# Editing a minibinder against a YCII-related domain protein

The target, a YCII-related domain-containing protein from Actinomycetes (possibly a single domain of it): MRYMVFINMAEDIGAPPRALVEAMGAEMTKLFAAGSMLDAGGLFTNTECTEVRLADGAVSVTDGPYAEAKEVIGGYAVIESRSHEEAVESAHRLIQIHRDHWPSWEGSVHVRRIAGPDEPPATSD

The starting minibinder, 82 residues long: MTERVERSGGFTKYVFESPSGSAAARIYLFRLLGQIFVIAILYRNGEAVREERFFSPEDVPEPAREALRRYVEEYRELVERS

Folding the sequences together gives this model.
Amino acid sequence: MRYMVFINMAEDIGAPPRALVEAMGAEMTKLFAAGSMLDAGGLFTNTECTEVRLADGAVSVTDGPYAEAKEVIGGYAVIESRSHEEAVESAHRLIQIHRDHWPSWEGSVHVRRIAGPDEPPATSD
Amino acid sequence: MTERVERSGGFTKYVFESPSGSAAARIYLFRLLGQIFVIAILYRNGEAVREERFFSPEDVPEPAREALRRYVEEYRELVERS
């Protein structure tokens, strides 16, 4: 199964410590070596961040950086996992790496299953 | 050994394979956390046997560094000729 993974954080969180950069490199290496990393990259968080919203039939456009210190997507991945639980374990590792090497960091990792043509349909009611 | 370049949205992958497929190298070049990463993974018989990380293409050991540099130079020459 394929999952899209997003890492979200505040726009004004600052530069990552070197220890975090090293630990993220090690995790990325593990995922590439396993062949489970299908796509991945960093996203700019302070430029070309635009929301186009439709609400009540009206369109609005909001450019970043957001003055209200909203979260932004700072990176993404597309991963191959055997299950949702395995994909969530990867998100836990990313959060643990930040906790261990960047304790002032606050954010979240979102895990979303990709609805591919070869994916079995969801069995939820 | 065959060489190819595969580009996806967030990274570029350089692939080096022996004719039999018994030895391979994959080098991933991407930006994350404001930093360039170069991750090299060497395979034998489909199994990853060595992983290396660098912060620049120039830090990659030979022969892979020359291959990486050659692809950049070939692209630049093509653009300059047009």
């Amino acid at each position: 199964m394929r999952y899209m993974v997003f890492i979200n954080m505040a726009e004004d969180i600052g530069a990552p410590p070197r220890a975090l950069v090293e630990a993220m490199g090690a995790e990325m290496t593990k995922l590439f070596a396993a062949g489970s990393m299908l796509d991945a990259g960093g996203l700019f968080t302070n430029t070309e961040c635009t929301e186009v919203r439709l609400a009540d039939g009206a369109v609005s456009v909001t450019d970043g950086p957001y003055a209200e210190a909203k979260e932004v997507i700072g990176g993404y991945a597309v991963i191959e996992s055997r299950s949702h639980e395995e994909a969530v374990e990867s998100a836990h590792r990313l959060i643990q790496i930040h906790r261990d090497h960047w304790p002032s960091w606050e954010g979240s990792v979102h895990v979303r299953r990709i609805a591919g043509p070869d994916e079995p349909p969801a069995t939820s009611d | 050994m065959t060489e190819r370049v595969e580009r996806s949205g967030g990274f570029t992958k350089y692939v080096f394979e022996s004719p039999s497929g018994s030895a391979a190298a994959r080098i991933y070049l991407f930006r994350l956390l404001g930093q360039i990463f170069v991750i090299a993974i060497l395979y034998r018989n489909g199994e990853a046997v060595r992983e290396e990380r660098f912060f620049s293409p120039e830090d990659v050991p030979e022969p892979a560094r020359e291959a990486l540099r050659r692809y950049v130079e070939e692209y630049r020459e093509l653009v300059e000729r047009s």

The site on the target has a helical part, including Val21, Gly25, Ala26, Met28, Thr29, Phe32 and Ala33, and a strand part, comprising Leu38 to Gly42 and Tyr76. The binder covers the helical part mainly with side chains from its strands 3, 4 and 5. It meets the target's strands through an early loop and the backbone of strand 3.

All structures and binding outcomes here are computed by a model rather than measured. Each mutant is made from the current lead, the best design so far, and compared with it.

## F30E

F30E, in binder strand 3, gives a far poorer predicted binder than the starting design. The original Phe30 rests against target Met28 and Phe32, whereas the glutamate mutant cannot be placed with confidence. Putting a carboxylate against these nonpolar side chains probably costs both hydrophobic packing and the water that normally surrounds the charge.

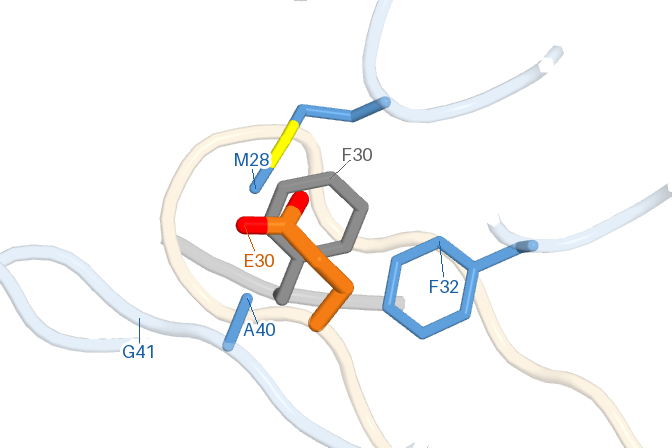
F30E, with the old side chain in gray, the new one in orange, and target Met28, Phe32, Ala40 and Gly41 in blue. Throughout, dashed lines are the polar contacts of just the one model drawn; the description keeps to bonds found in a majority of the models.

## I39T

The strand 4 edit I39T ranks worse. Binder Ile39 spans target Met28, Thr29 and Phe32, while threonine reaches only Thr29, to which it hydrogen-bonds. That bond, and a new contact between binder Leu32 and target Met24, apparently do not repay the lost nonpolar packing.

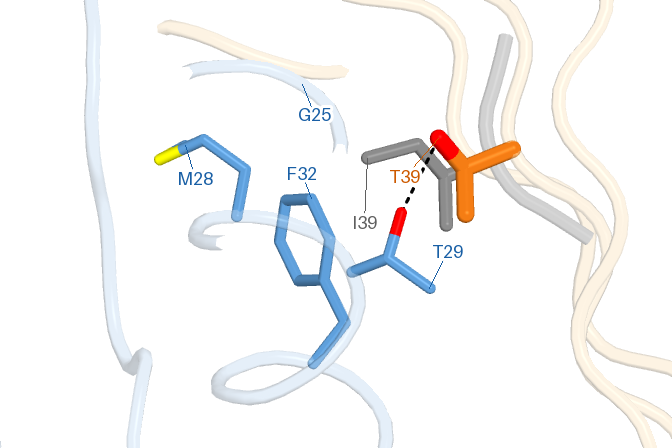
I39T beside target Gly25, Met28, Thr29 and Phe32.

## G10F

The calculation strongly disfavors G10F. In the binder's early loop, the Gly10 backbone hydrogen-bonds to target Asp39 and Tyr76; with phenylalanine there, no reliable binding arrangement emerges. Glycine allows close approach and unusual backbone angles, and a bulky ring may interfere with either.

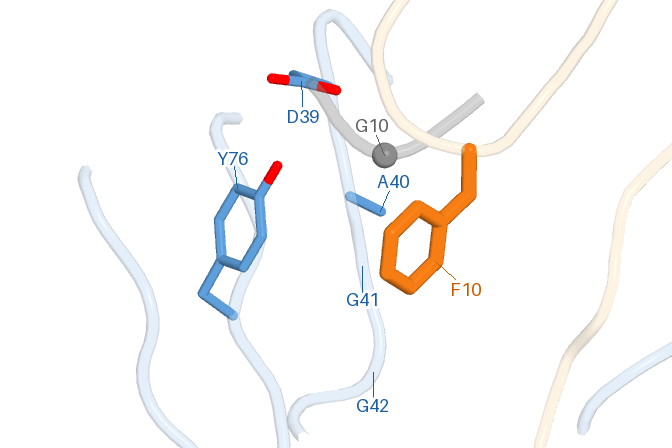
G10F near target Asp39 to Gly42 and Tyr76.

## F30W

F30W has a negative predicted effect. Tryptophan in strand 3 still meets target Met28 and Phe32, but its neighbours suffer: binder Leu32 loses target Met28, and binder Leu33 loses target Leu20 and Met24. The larger ring may prop the surfaces apart, which suggests that size matters here as well as aromatic character.

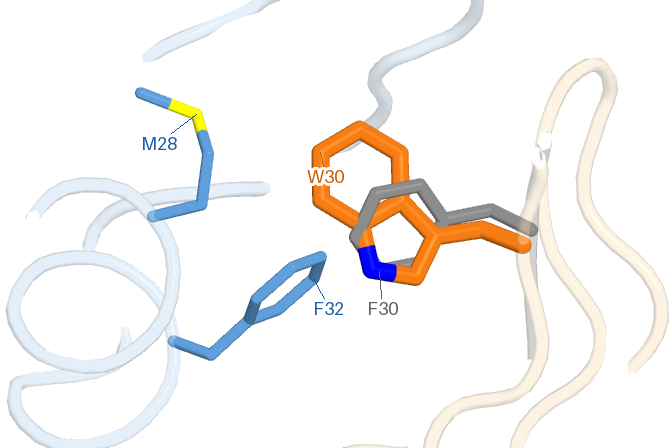
F30W against target Met28 and Phe32.

## I41V

With I41V, in strand 4, the ranking is about the same, and the edit is not kept. Binder Ile41 touches target Phe32 and Ala33, while the shorter valine retains only Ala33. The contact with Phe32 from this position appears dispensable.

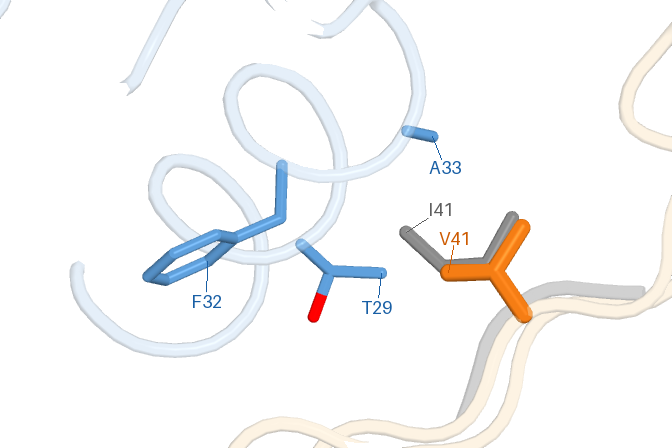
I41V with target Thr29, Phe32 and Ala33.

## S8G

S8G makes little predicted difference and is set aside. Ser8, in the binder's early loop, hydrogen-bonds to target Asp39, and glycine has no lasting contact. Such a bond may be worth little because water can satisfy both partners when they are apart.

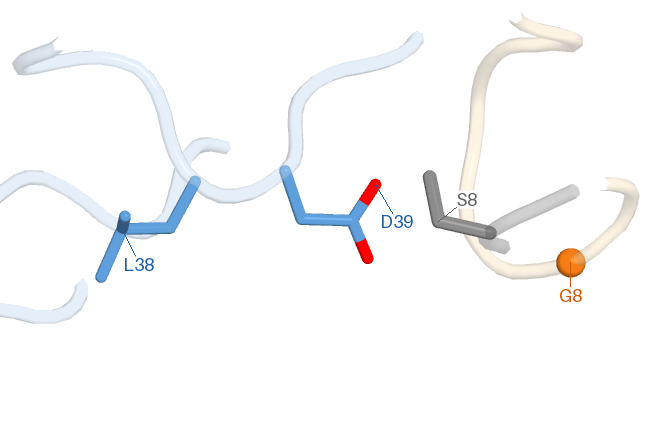
S8G near target Leu38 and Asp39.

## G10L

The loop mutant G10L is a poorer predicted binder. Its placement on the target is uncertain, so the backbone bonds from binder Gly10 to target Asp39 and Tyr76 can no longer be assumed. With both leucine and phenylalanine disfavored, the loop likely depends on glycine's small size or conformational freedom.

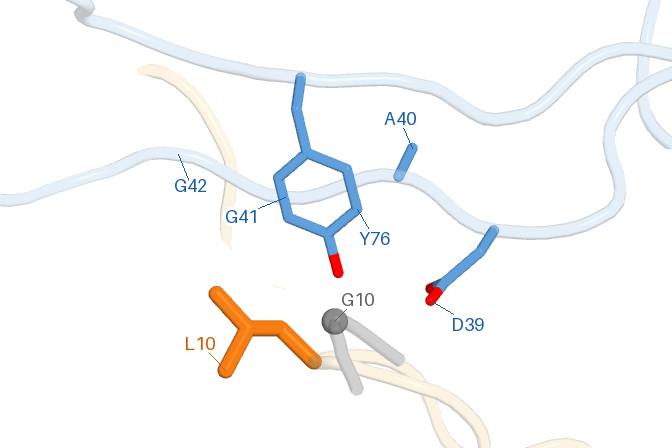
G10L beside target Asp39 to Gly42 and Tyr76.

## I41M

I41M is disfavored by the calculation. Methionine reaches from strand 4 to target Phe32 and Ala33 just as isoleucine does, so the contacts do not explain the result. Since valine is tolerated, the position may prefer a β-branched side chain, which suits a strand and has less flexibility to lose on binding.

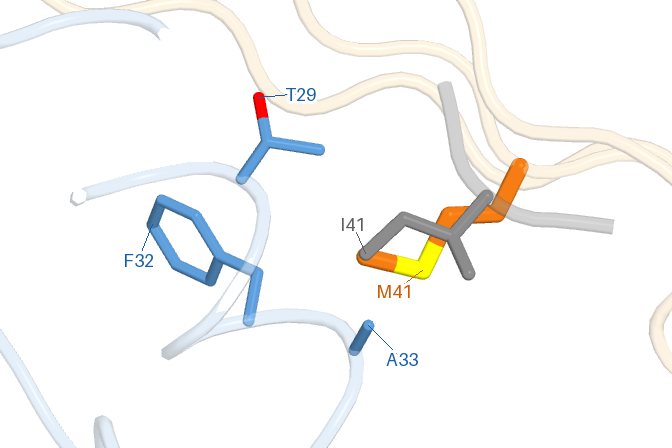
I41M with target Thr29, Phe32 and Ala33.

## Y28L

Y28L, in strand 3, ranks worse than the current lead, which is still the starting design. Binder Tyr28 lies against target Phe32, but the model finds no dependable fit for the leucine mutant. Leucine is hydrophobic, yet it may be a poor substitute for a flat ring next to another aromatic.

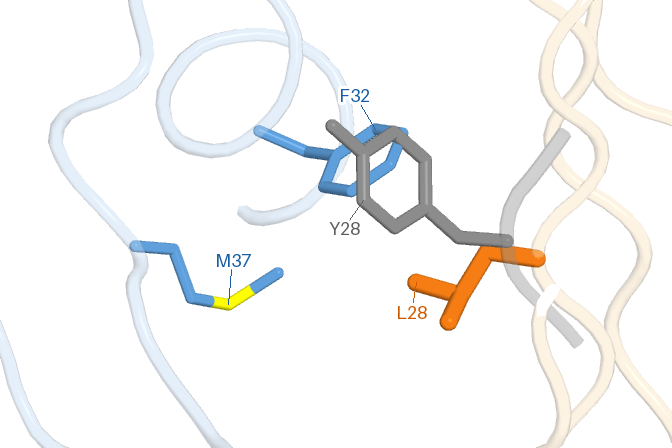
Y28L near target Phe32 and Met37.

## S22K

The predicted effect of S22K is neutral, and serine stays. Neither residue at this binder loop position makes a persistent contact with the target, so the added positive charge presumably has no partner there.

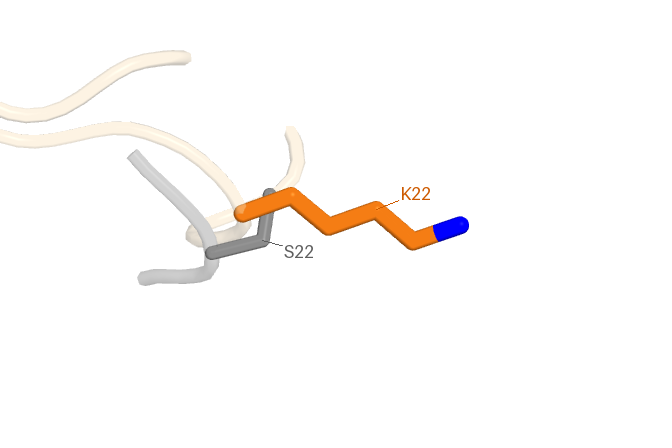
S22K, with no target residue close enough to be drawn.

## L32F

L32F ranks about level with the current lead and is not carried forward. In binder strand 3, Leu32 contacts target Met28, whereas phenylalanine meets target Ile7, Met9, Met24, Gly42 and Gly75. Binder Leu33 exchanges target Leu20 and Met24 for Met9 and Trp102, and binder Phe37 picks up target Met24. Gains and losses may cancel in this rearrangement: broader contact need not improve predicted binding.

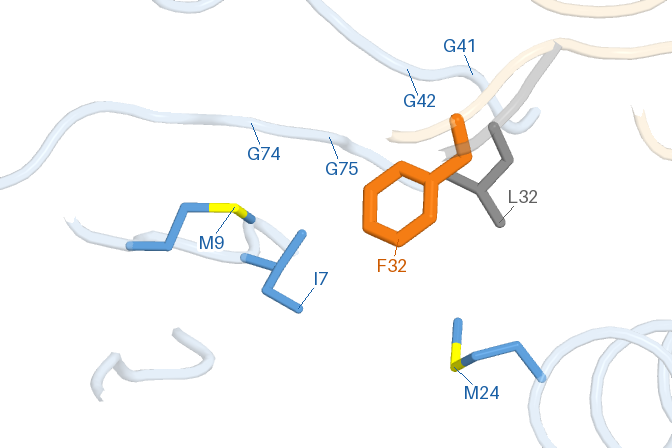
L32F among target residues including Ile7, Met9, Met24, Gly42 and Gly75.

## F37L

The calculation is largely indifferent to F37L, so phenylalanine remains in strand 4. Binder Phe37 covers target Val21 and Gly25, and leucine keeps only Gly25. In possible compensation, binder Phe55 takes up target Val21 and binder Arg53 hydrogen-bonds to target Thr29. Meanwhile, binder Phe11 and Leu33 lose target Leu38 and Met24 respectively, and the backbone bond between binder Arg31 and target Gly42 disappears.

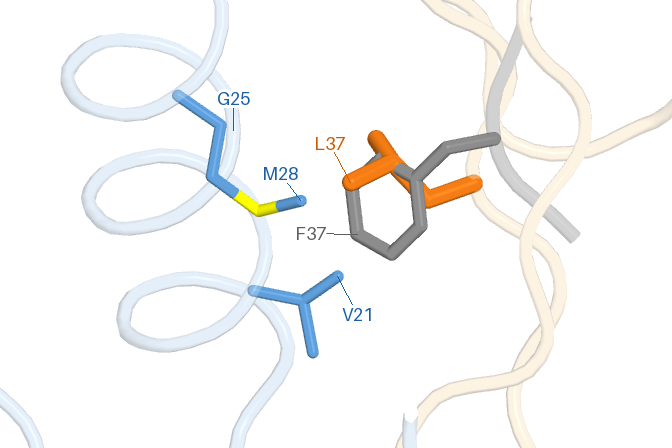
F37L beside target Val21, Gly25 and Met28.

## Y28V

Y28V yields a poorer predicted binder. The contact between binder Tyr28 and target Phe32 gives way to a complex of uncertain geometry. Valine is well suited to strands, so the missing ring is a likelier cause than a mismatch with the backbone.

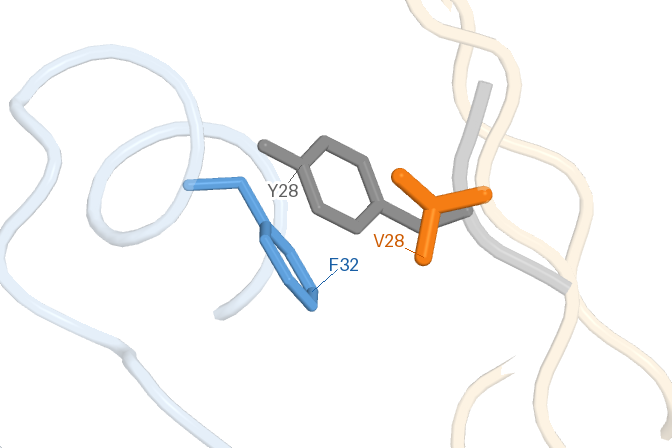
Y28V next to target Phe32.

## Y28T

For Y28T, the predicted effect is negative. Threonine still touches target Phe32. Elsewhere, binder Phe11 gains target Met37 and binder Phe30 gains target Ala40, while binder Leu33 loses target Leu20. Taken with leucine and valine, this suggests that a smaller side chain cannot replace tyrosine's broad aromatic surface, even when it reaches the same partner.

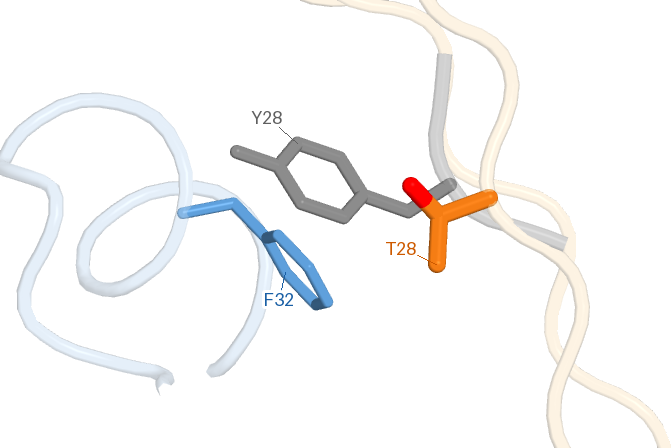
Y28T next to target Phe32.

## F11P

F11P, in the early loop, ranks worse. Binder Phe11 nestles against target Phe32, Leu38 and Asp39, and the proline mutant has no trustworthy placement. Proline removes the aromatic ring and the backbone NH while restricting the chain right beside binder Gly10. Any of these changes could contribute.

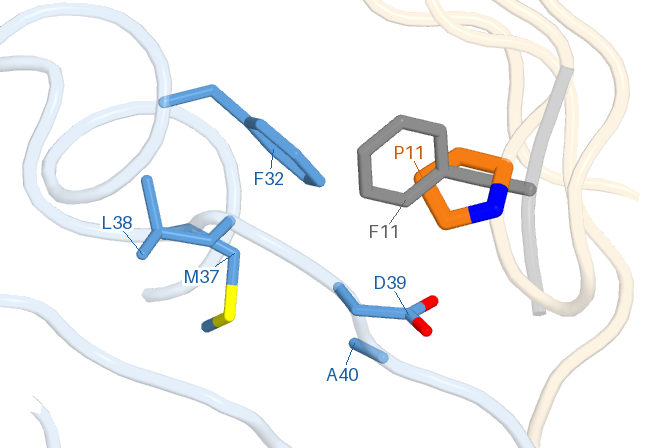
F11P with target Phe32 and Met37 to Ala40.

## E51A

E51A, in strand 5, is favored by the calculation, and this mutant becomes the current lead. Binder Glu51 lies against target Thr29, whereas alanine only grazes Thr29 and Ala33; binder Leu33 also loses target Leu20. The contacts alone do not account for the gain. One possibility is that alanine spares the cost of partly burying a carboxylate with no positive partner on the target.

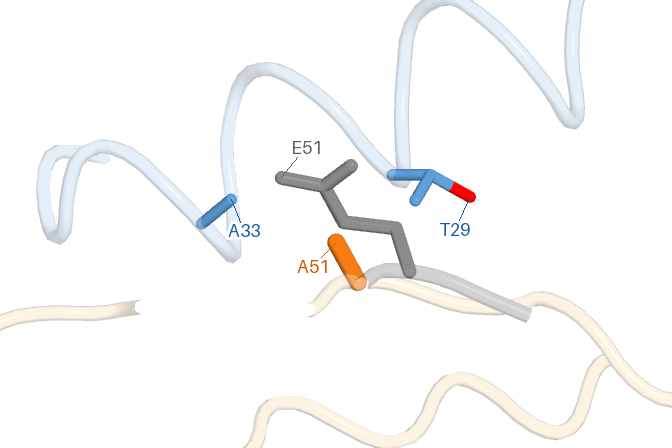
E51A near target Thr29 and Ala33.

## F11L

Added to the E51A design, F11L leaves the ranking essentially unchanged and is not retained. Leucine keeps target Phe32 and Asp39 but not Leu38, and a backbone bond from binder Gly9 to target Asp39 is lost. Compared with proline, leucine may preserve enough nonpolar bulk and backbone freedom for this loop.

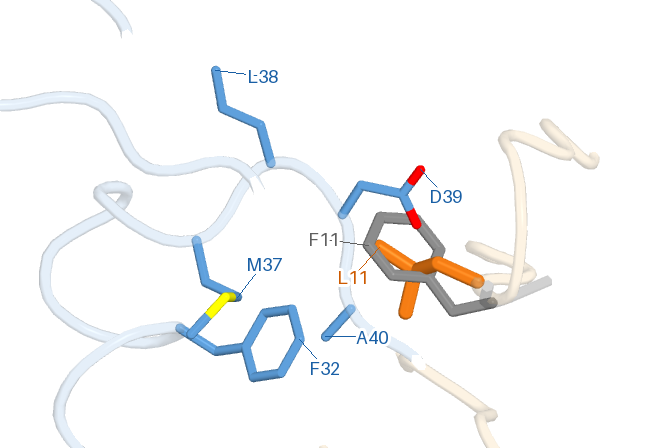
F11L with target Phe32 and Met37 to Ala40.

## R53F

R53F gives a far better predicted binder and joins E51A in the current lead. Before the edit, Arg53 in binder strand 5 forms a salt bridge with target Glu22 and touches Gly25. Phenylalanine instead lies over target Gly25 and Ala26. Binder Phe55 gains target Arg18 and Val21, and binder Tyr43 gains a hydrogen bond to the backbone of target Ala33, although binder Leu33 loses target Val21.

Glycine and alanine leave a shallow patch on a helix that a flat ring can cover. Burying that patch, along with the accompanying adjustments, plausibly outweighs a salt bridge that must compete with water.

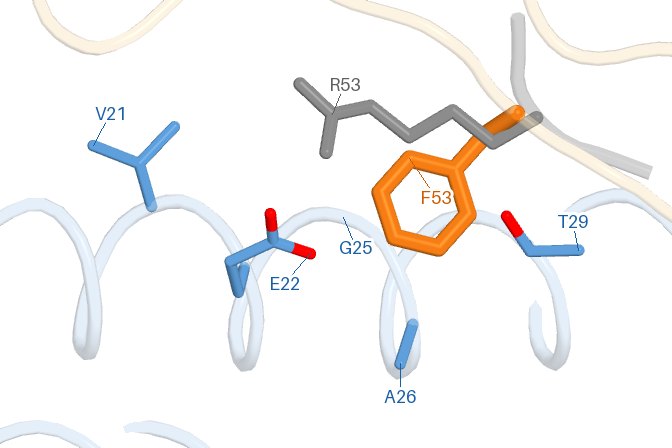
R53F beside target Val21, Glu22, Gly25, Ala26 and Thr29.

## R31K

R31K, in strand 3, ranks far worse and is dropped. Binder Arg31 makes a backbone-to-backbone hydrogen bond with target Gly42, while lysine holds no stable contact. Binder Gly9 also loses its bond to target Asp39, and binder Leu32 and Leu33 lose target Met28 and Met24 respectively.

Lysine has the same charge and backbone atoms, so the cause is unclear. F37L loses the Gly42 bond with little consequence, which hints that the wider loosening matters here. Arginine may help hold this part of the binder in position.

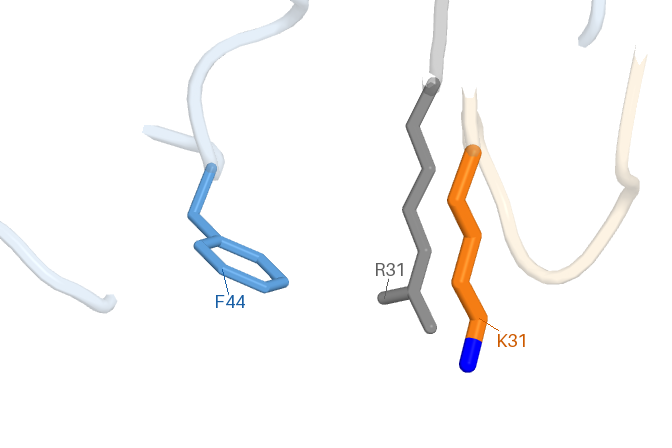
R31K near target Phe44.

## The final design

The best design carries E51A and R53F. It ranks far better than the start, and its interface is predicted with confidence.

Final sequence: MTERVERSGGFTKYVFESPSGSAAARIYLFRLLGQIFVIAILYRNGEAVRAEFFFSPEDVPEPAREALRRYVEEYRELVERS

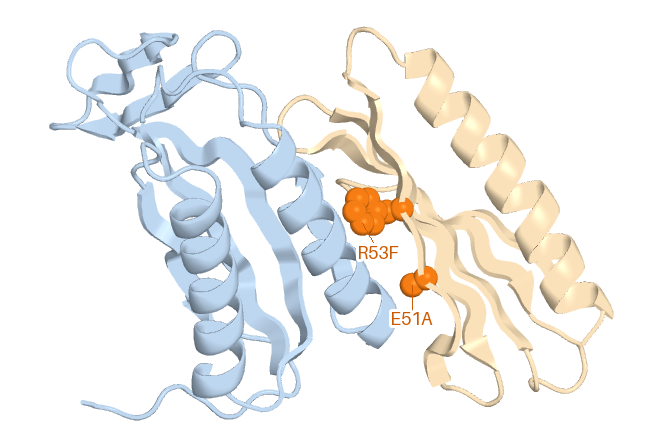
The whole final complex, with the target in pale blue, the binder in pale orange, and the side chains changed by E51A and R53F as orange spheres.

## What this target wants from a binder

The predictions favor a largely nonpolar sheet face against the target helix. Around target Met28 and Phe32, the interface rests on binder Tyr28, Phe30 and Ile39: an aromatic ring at 28, phenylalanine in preference to tryptophan or glutamate at 30, and a hydrophobic side chain at 39. Binder position 41 does better with isoleucine or valine than with methionine. On strand 5, the calculation prefers a small, uncharged alanine at 51 and phenylalanine at 53 over target Gly25 and Ala26, the latter tested only alongside Ala51.

Facing the target's strands, the predictions favor binder Gly10, phenylalanine or leucine at 11, and Arg31. Binder positions 8, 22, 32 and 37 tolerate the edits tried. The changes to avoid, as modelled, are bulk at 10, proline at 11, smaller nonaromatic residues at 28, negative charge or extra size at 30, threonine at 39, and even the seemingly conservative lysine at 31.